Engineer: The target is ClpS, the ATP-dependent Clp protease adapter protein from Pseudomonadota: MATTPPDQPPVQPPDHTPSRDSDIGLATRPRRLATKPPTMYQVVLLNDDFTPMEFVVLVLQEFFNKDREAATSIMLKVHMEGRGICGVYPKDIAQTKVEHVMEAARAAGHPLQCICEPVE

The starting nanobody, numbered sequentially along its chain, is: DVQLVESGGGLVQPGGSLRLSCAASGFTNNNYIMSWFRQAPGKEREFIGAIVWSDGITYYADSEKGRFTISRDNSKNTLYLQMNSLRPEDTAVYYCAAEPEEERPFRRRMDYWGQGTLVTVSS

In silico complex, binder last:
Amino acid sequence: MATTPPDQPPVQPPDHTPSRDSDIGLATRPRRLATKPPTMYQVVLLNDDFTPMEFVVLVLQEFFNKDREAATSIMLKVHMEGRGICGVYPKDIAQTKVEHVMEAARAAGHPLQCICEPVE
Amino acid sequence: DVQLVESGGGLVQPGGSLRLSCAASGFTNNNYIMSWFRQAPGKEREFIGAIVWSDGITYYADSEKGRFTISRDNSKNTLYLQMNSLRPEDTAVYYCAAEPEEERPFRRRMDYWGQGTLVTVSS
Repeated sequence: MATTPPDQPPVQPPDHTPSRDSDIGLATRPRRLATKPPTMYQVVLLNDDFTPMEFVVLVLQEFFNKDREAATSIMLKVHMEGRGICGVYPKDIAQTKVEHVMEAARAAGHPLQCICEPVE
Repeated sequence: DVQLVESGGGLVQPGGSLRLSCAASGFTNNNYIMSWFRQAPGKEREFIGAIVWSDGITYYADSEKGRFTISRDNSKNTLYLQMNSLRPEDTAVYYCAAEPEEERPFRRRMDYWGQGTLVTVSS
């Protein structure tokens, strides 16, 4: 049975993207021996001159499970400051999020850029 | 014709508080983003924060340290900036600005600006 990785600081921000957490039934075993925490990656949206604000809000709701208030706040951060963090995930999940956002943006004809980068 | 008029600026001692107002007129709907900016002497204009007028969702610049609060009164078409724990570094001309929400691509360009209100923080 796959086990849940140990809890790590920094914890994922309020963001409903699942990690590979499969242990909802909670194993009764002792806590696992400590291992190195996985490197966490933040997924970032970048401002551009052409992508509609409303599209950015929809992306945040659909791919990052933000409610409208959170999505709008992040969109405003990207609009006003050039970049905004969408969520923090293990590397594989972060890369998948980037791919999904980029695919959706291309399909909609928007130049929206999305990257992921390690959290220090 | 959209007009924005700031008020409430003045002289205040360090540690004091001040509430700025921006009276808006000429809007035909609620689909605007309204913002506060400031410009200190010899410095570039600095974004403080924004509010989506239709639903009241706010955003504050990361450089803001939790001393400022943006709010609105829909019935008076008035934007507010509550400033607490003021410091001499907060001395600036404060501007409100507006841009349409639905007509704008992601590029920031404020369509409407107020004339500004001077805030001086000095003992």

Analyst: All structures and effects on binding here are computed predictions, presumably reasonable guesses but not measurements.

Engineer: What does R108H in the binder's CDR3 do?

Analyst: The predicted effect is neutral, so R108 stays. Neither version can be placed reliably on the target, which leaves no contacts to compare.

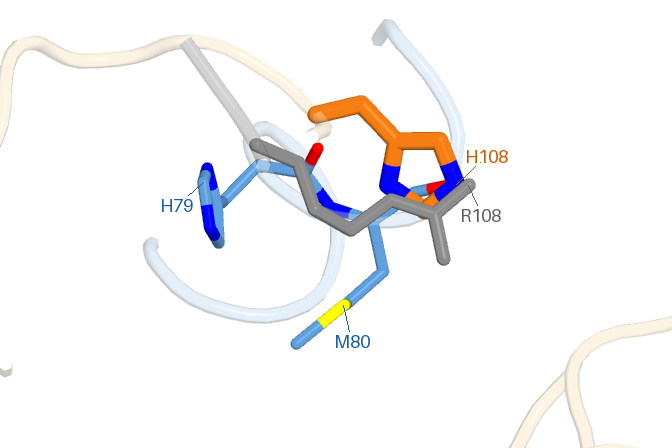
R108H, with the old side chain in gray, the new one in orange, and target residues H79 and M80 in blue. These views use one predicted model apiece and draw its polar contacts as dashes; the discussion ignores those that don't recur across predictions.

Engineer: What about Y59I in CDR2 together with E99A in CDR3?

Analyst: This variant is expected to be a weaker binder than the start, and both mutations are dropped. Its position on ClpS remains uncertain, and neither change can be singled out as the cause.

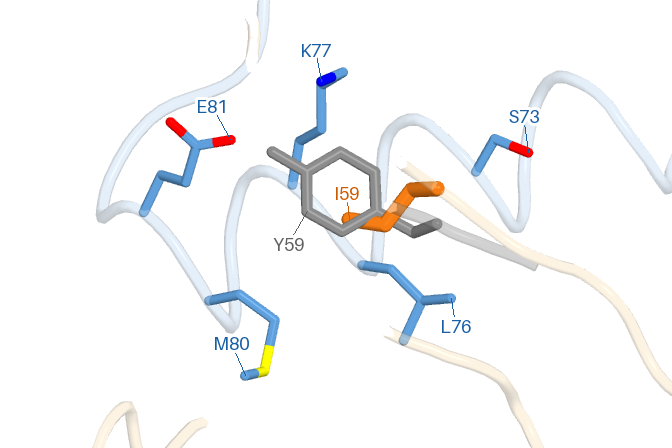
Y59I with target residues S73, L76, K77, M80 and E81.

Engineer: And I57V in CDR2 with F106R in CDR3?

Analyst: The modelled interaction is about as strong as before, so the starting design stays. A smaller side chain at 57 and a positive charge at 106 still yield no dependable binding arrangement.

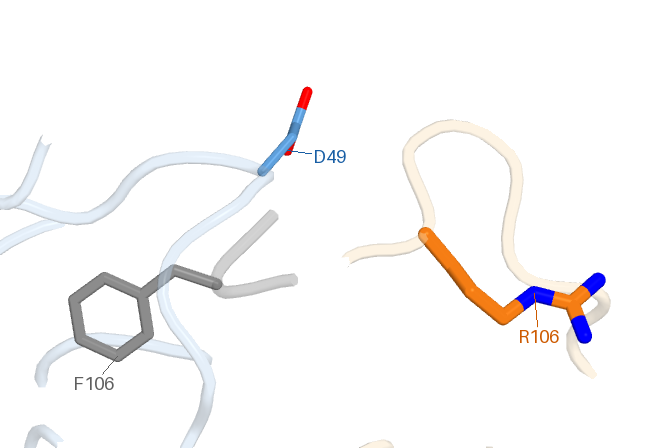
F106R near target D49, with the old binder laid onto the new pose.

Engineer: How does I33W in CDR1 fare?

Analyst: Its predicted effect is negative, and I33 is retained. Tryptophan is much bulkier, but without a trustworthy placement for either version, contacts cannot explain the loss.

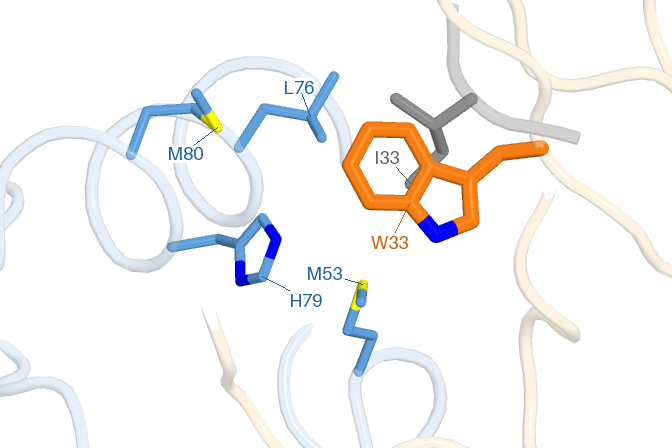
I33W with target residues M53, L76, H79 and M80.

Engineer: What happens with F106L?

Analyst: The modelled interaction gets far stronger, making this the best design so far. The nanobody now has a defined place on ClpS. Its L106 nestles against target N47, T51, V56 and V78, while its backbone hydrogen-bonds to the target's T51 backbone and to H79. Leucine probably fits this partly hydrophobic pocket better than a rigid aromatic ring or the charged arginine tried earlier.

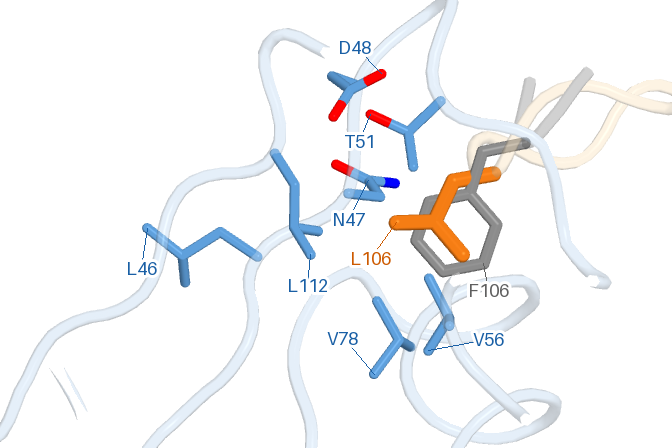
F106L among target residues including N47, T51, V56 and V78.

Engineer: With L106 in place, what does E99T do?

Analyst: The predicted effect is strongly negative, so E99 stays. The binder's glutamate rests against target H79 and hydrogen-bonds to it, whereas with threonine the whole placement becomes uncertain again. Threonine may be too short to supply that anchor, and it also lacks the charge.

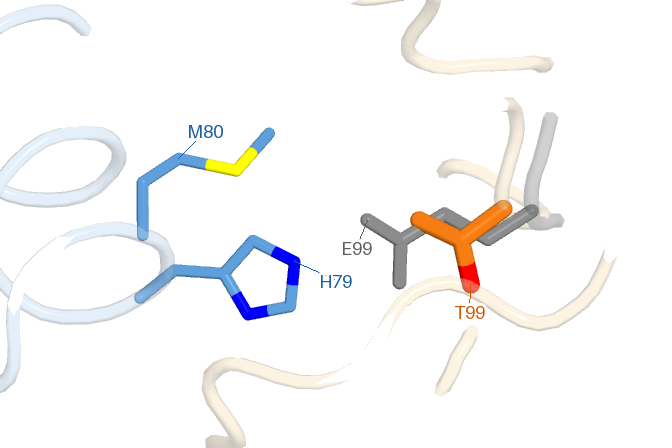
E99T with target residues H79 and M80.

Engineer: What about R108A?

Analyst: This is expected to be a stronger binder and becomes the best design so far. Alanine gives up arginine's hydrogen bond to the target's M80 backbone, but keeps the backbone pairing with H79 and the packing against H79 and M80. Binder I33 also gains contact with target L76. A small side chain may let the surfaces settle together more easily. The neutral result for histidine came before there was a defined interface, so it says little here.

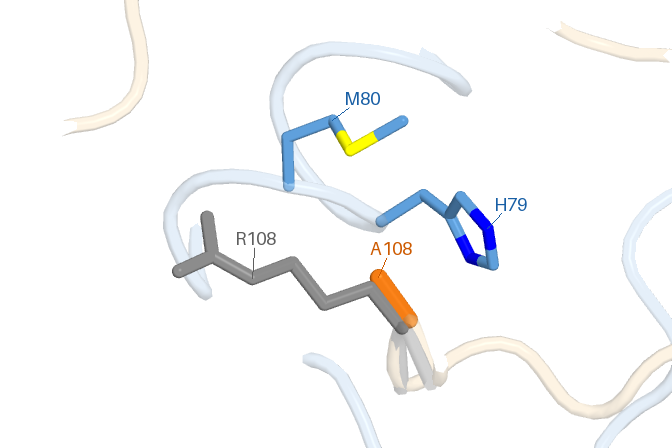
R108A beside target residues H79 and M80.

Engineer: And R107H, next door in CDR3?

Analyst: The modelled interaction gets much weaker, and R107 is kept. Histidine still lies against target N47 and D49 and preserves the backbone bond to D48, but loses the salt bridge to D49 and the hydrogen bond to N47. Binder L106 gains a backbone bond to target D48, which does not compensate. This acidic loop probably favors a long, positive side chain over a mostly neutral ring.

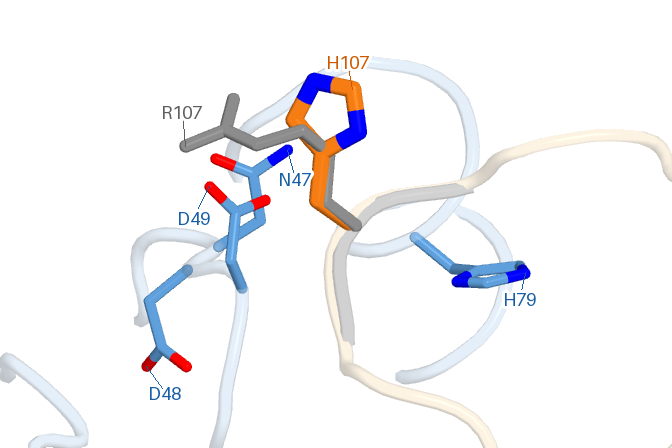
R107H with target residues N47, D48, D49 and H79.

Engineer: What comes of E101I and P105G together, both in CDR3?

Analyst: Their predicted effect is positive, and both join L106 and A108 in the best design so far. Binder I101 packs against target M53, which glutamate only grazed. G105 gives up proline's packing on target D49 and its backbone bond to H79, and merely skims the surface.

Binder L106 now also reaches target M53 and M75 and pairs with the D48 backbone. Hydrogen bonds are lost from binder R104, L106 and R107 to target M53, H79 and N47, respectively. Better hydrophobic packing plausibly outweighs those losses, though neither mutation can be credited alone.

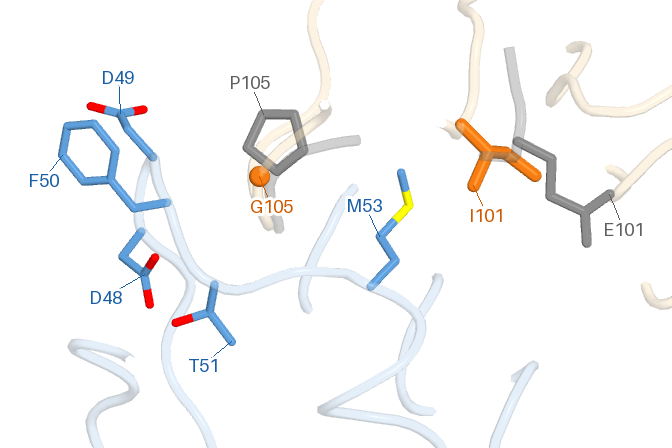
P105G and E101I with target residues D48, D49, F50, T51 and M53.

Engineer: How about I57S with E99Q?

Analyst: That variant is expected to be a far weaker binder and is set aside. Binder I57 lies along target R68, E69 and T72 on a helix, while serine hardly reaches T72. Q99 keeps the hydrogen bond and packing with target H79, although binder L106 loses its own packing there. The lost helix contact is a plausible cause, but removing the charge at 99 could also matter.

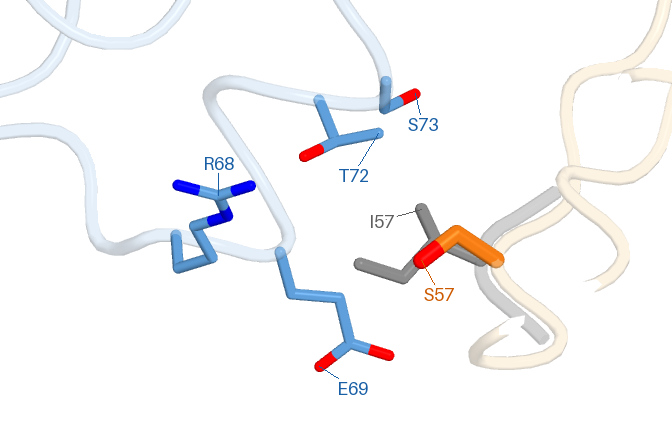
I57S with target residues R68, E69, T72 and S73.

Engineer: What do E99Y and A108T do together?

Analyst: The predicted effect is large and negative, so neither is kept. Binder Y99 leans on target M53 instead of bonding to H79. T108 loses the backbone bond to target H79 and the packing on M80, and binder L106 also stops packing on H79. The pair seems to dismantle the grip around that histidine, with each mutation's share unknown.

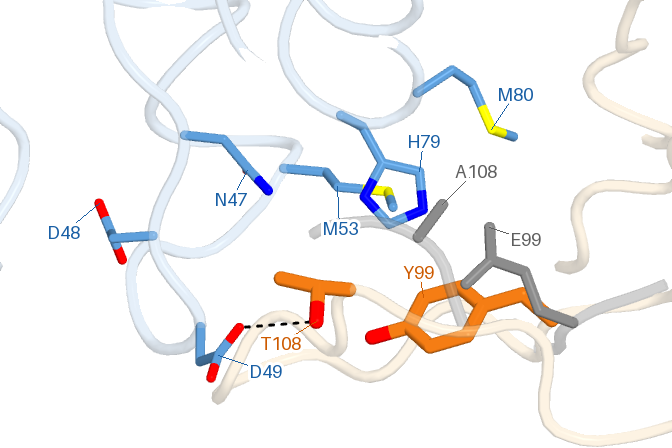
A108T and E99Y with target residues including N47, M53, H79 and M80.

Engineer: And R104G in CDR3?

Analyst: The modelled interaction weakens, and R104 stays. Arginine rests against target M53, whereas glycine makes no lasting contact. A new salt bridge between binder R109 and target D49 does not make up the difference, which suggests that covering M53 is useful.

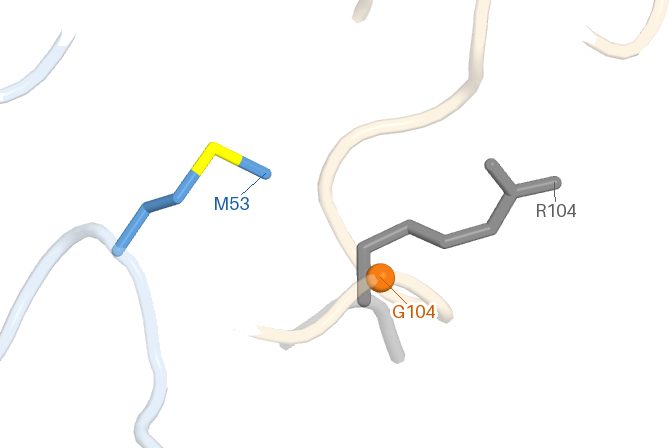
R104G beside target residue M53.

Engineer: What does I33L change?

Analyst: Predicted binding is essentially unchanged, so I33 remains. Leucine keeps the contact with target L76 and loses the one with M53, while the binder's G105 backbone gains a hydrogen bond to target H79. These changes may offset each other.

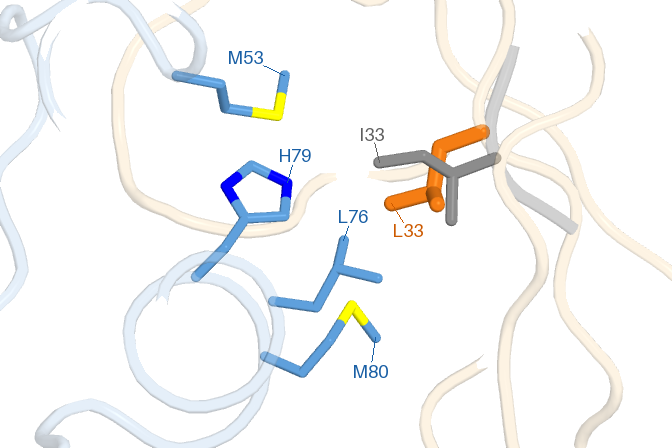
I33L with target residues M53, L76, H79 and M80.

Engineer: How does D55S in CDR2 fare alongside G105R?

Analyst: A much weaker binder is expected, and both are discarded. Serine loses the salt bridge from binder D55 to target R68. R105 adds packing on target D49, F50 and P52 and a hydrogen bond to the F50 backbone. However, binder I33 and I101 lose their packing on target L76 and M53, respectively, and binder L106 trades its backbone bond to target D48 for one to H79. The missing charge pair, a shifted CDR3 or both could be responsible.

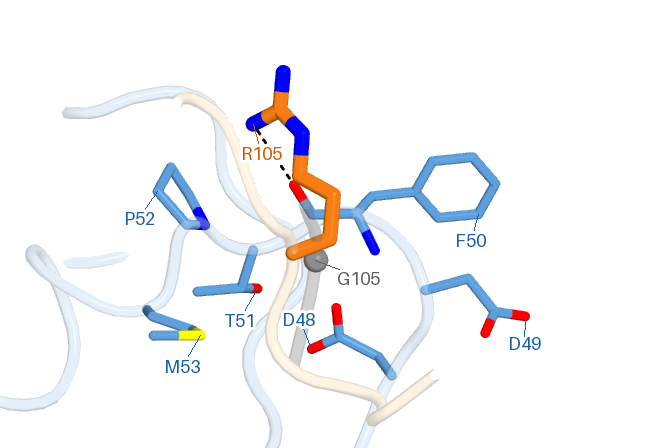
G105R with target residues D48 through M53.

Engineer: What about R107N?

Analyst: The predicted effect is negative, so arginine stays. Asparagine hydrogen-bonds to target N47 and D49 and pairs with the D48 backbone, but cannot form the D49 salt bridge. Binder L106 also loses packing on target M75 and H79. As with histidine, the result suggests that the positive charge at 107 matters.

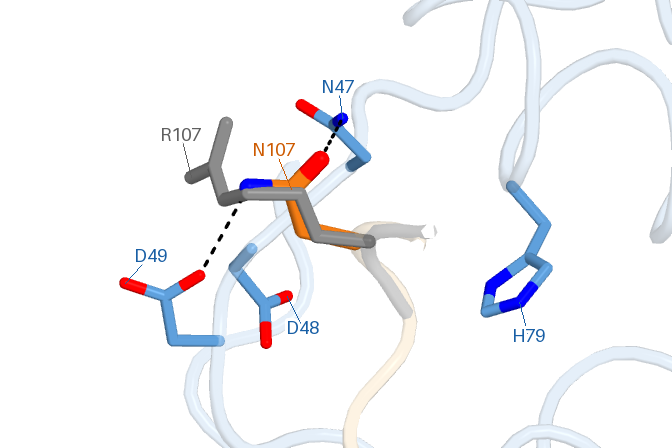
R107N with target residues N47, D48, D49 and H79.

Engineer: And I101R combined with G105I?

Analyst: The modelled interaction becomes far weaker, and neither is carried forward. Binder R101 exchanges packing on target M53 for a salt bridge with E54, but sits near the target's positively charged R68. I105 settles against target D49 and F50, while binder L106 loses its packing on target M53 and M75 and its backbone bond to D48. Charge repulsion or added bulk beside the leucine may be to blame, but the two cannot be separated.

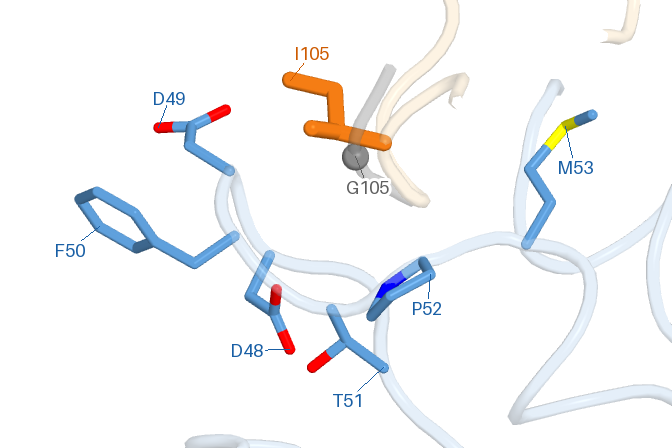
G105I with target residues D48 through M53.

Engineer: Which design comes out best overall?

Analyst: The one carrying E101I, P105G, F106L and R108A. It has a confidently predicted interface and is expected to be a far stronger binder than the start: DVQLVESGGGLVQPGGSLRLSCAASGFTNNNYIMSWFRQAPGKEREFIGAIVWSDGITYYADSEKGRFTISRDNSKNTLYLQMNSLRPEDTAVYYCAAEPIEERGLRARMDYWGQGTLVTVSS

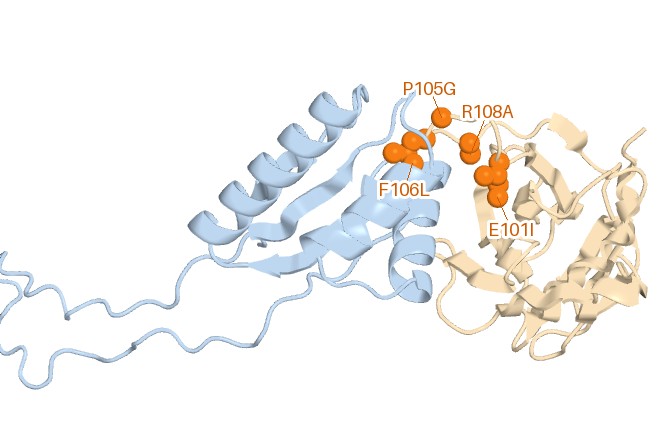
The whole final complex, with the target in pale blue, the binder in pale orange and the side chains that differ from the start as orange spheres.

Engineer: What does this target want from a binder?

Analyst: Above all, the predictions favor leucine at binder position 106, in the pocket lined by target N47, M53, V56, M75, V78 and H79, with backbone bonds to D48 and T51. Around it, they favor arginine at 107 to pair with target D49, glutamate at 99 to bond with target H79, and a small alanine at 108 against target H79 and M80. Binder R104 and I101 cover target M53, though I101 and the flexible G105 are supported only as a pair.

Farther out, isoleucine or leucine at 33 suits target L76. Binder D55 pairs with target R68, I57 packs along that helix, and Y59 contacts target L76, K77 and E81, but none of these was changed alone.

The predictions argue against phenylalanine at 106, losing the charge at 107, threonine at 99 and glycine at 104. Less certainly, because the evidence comes from paired mutations, they also disfavor bulky side chains at 105, a positive charge at 101, and serine at 55 or 57.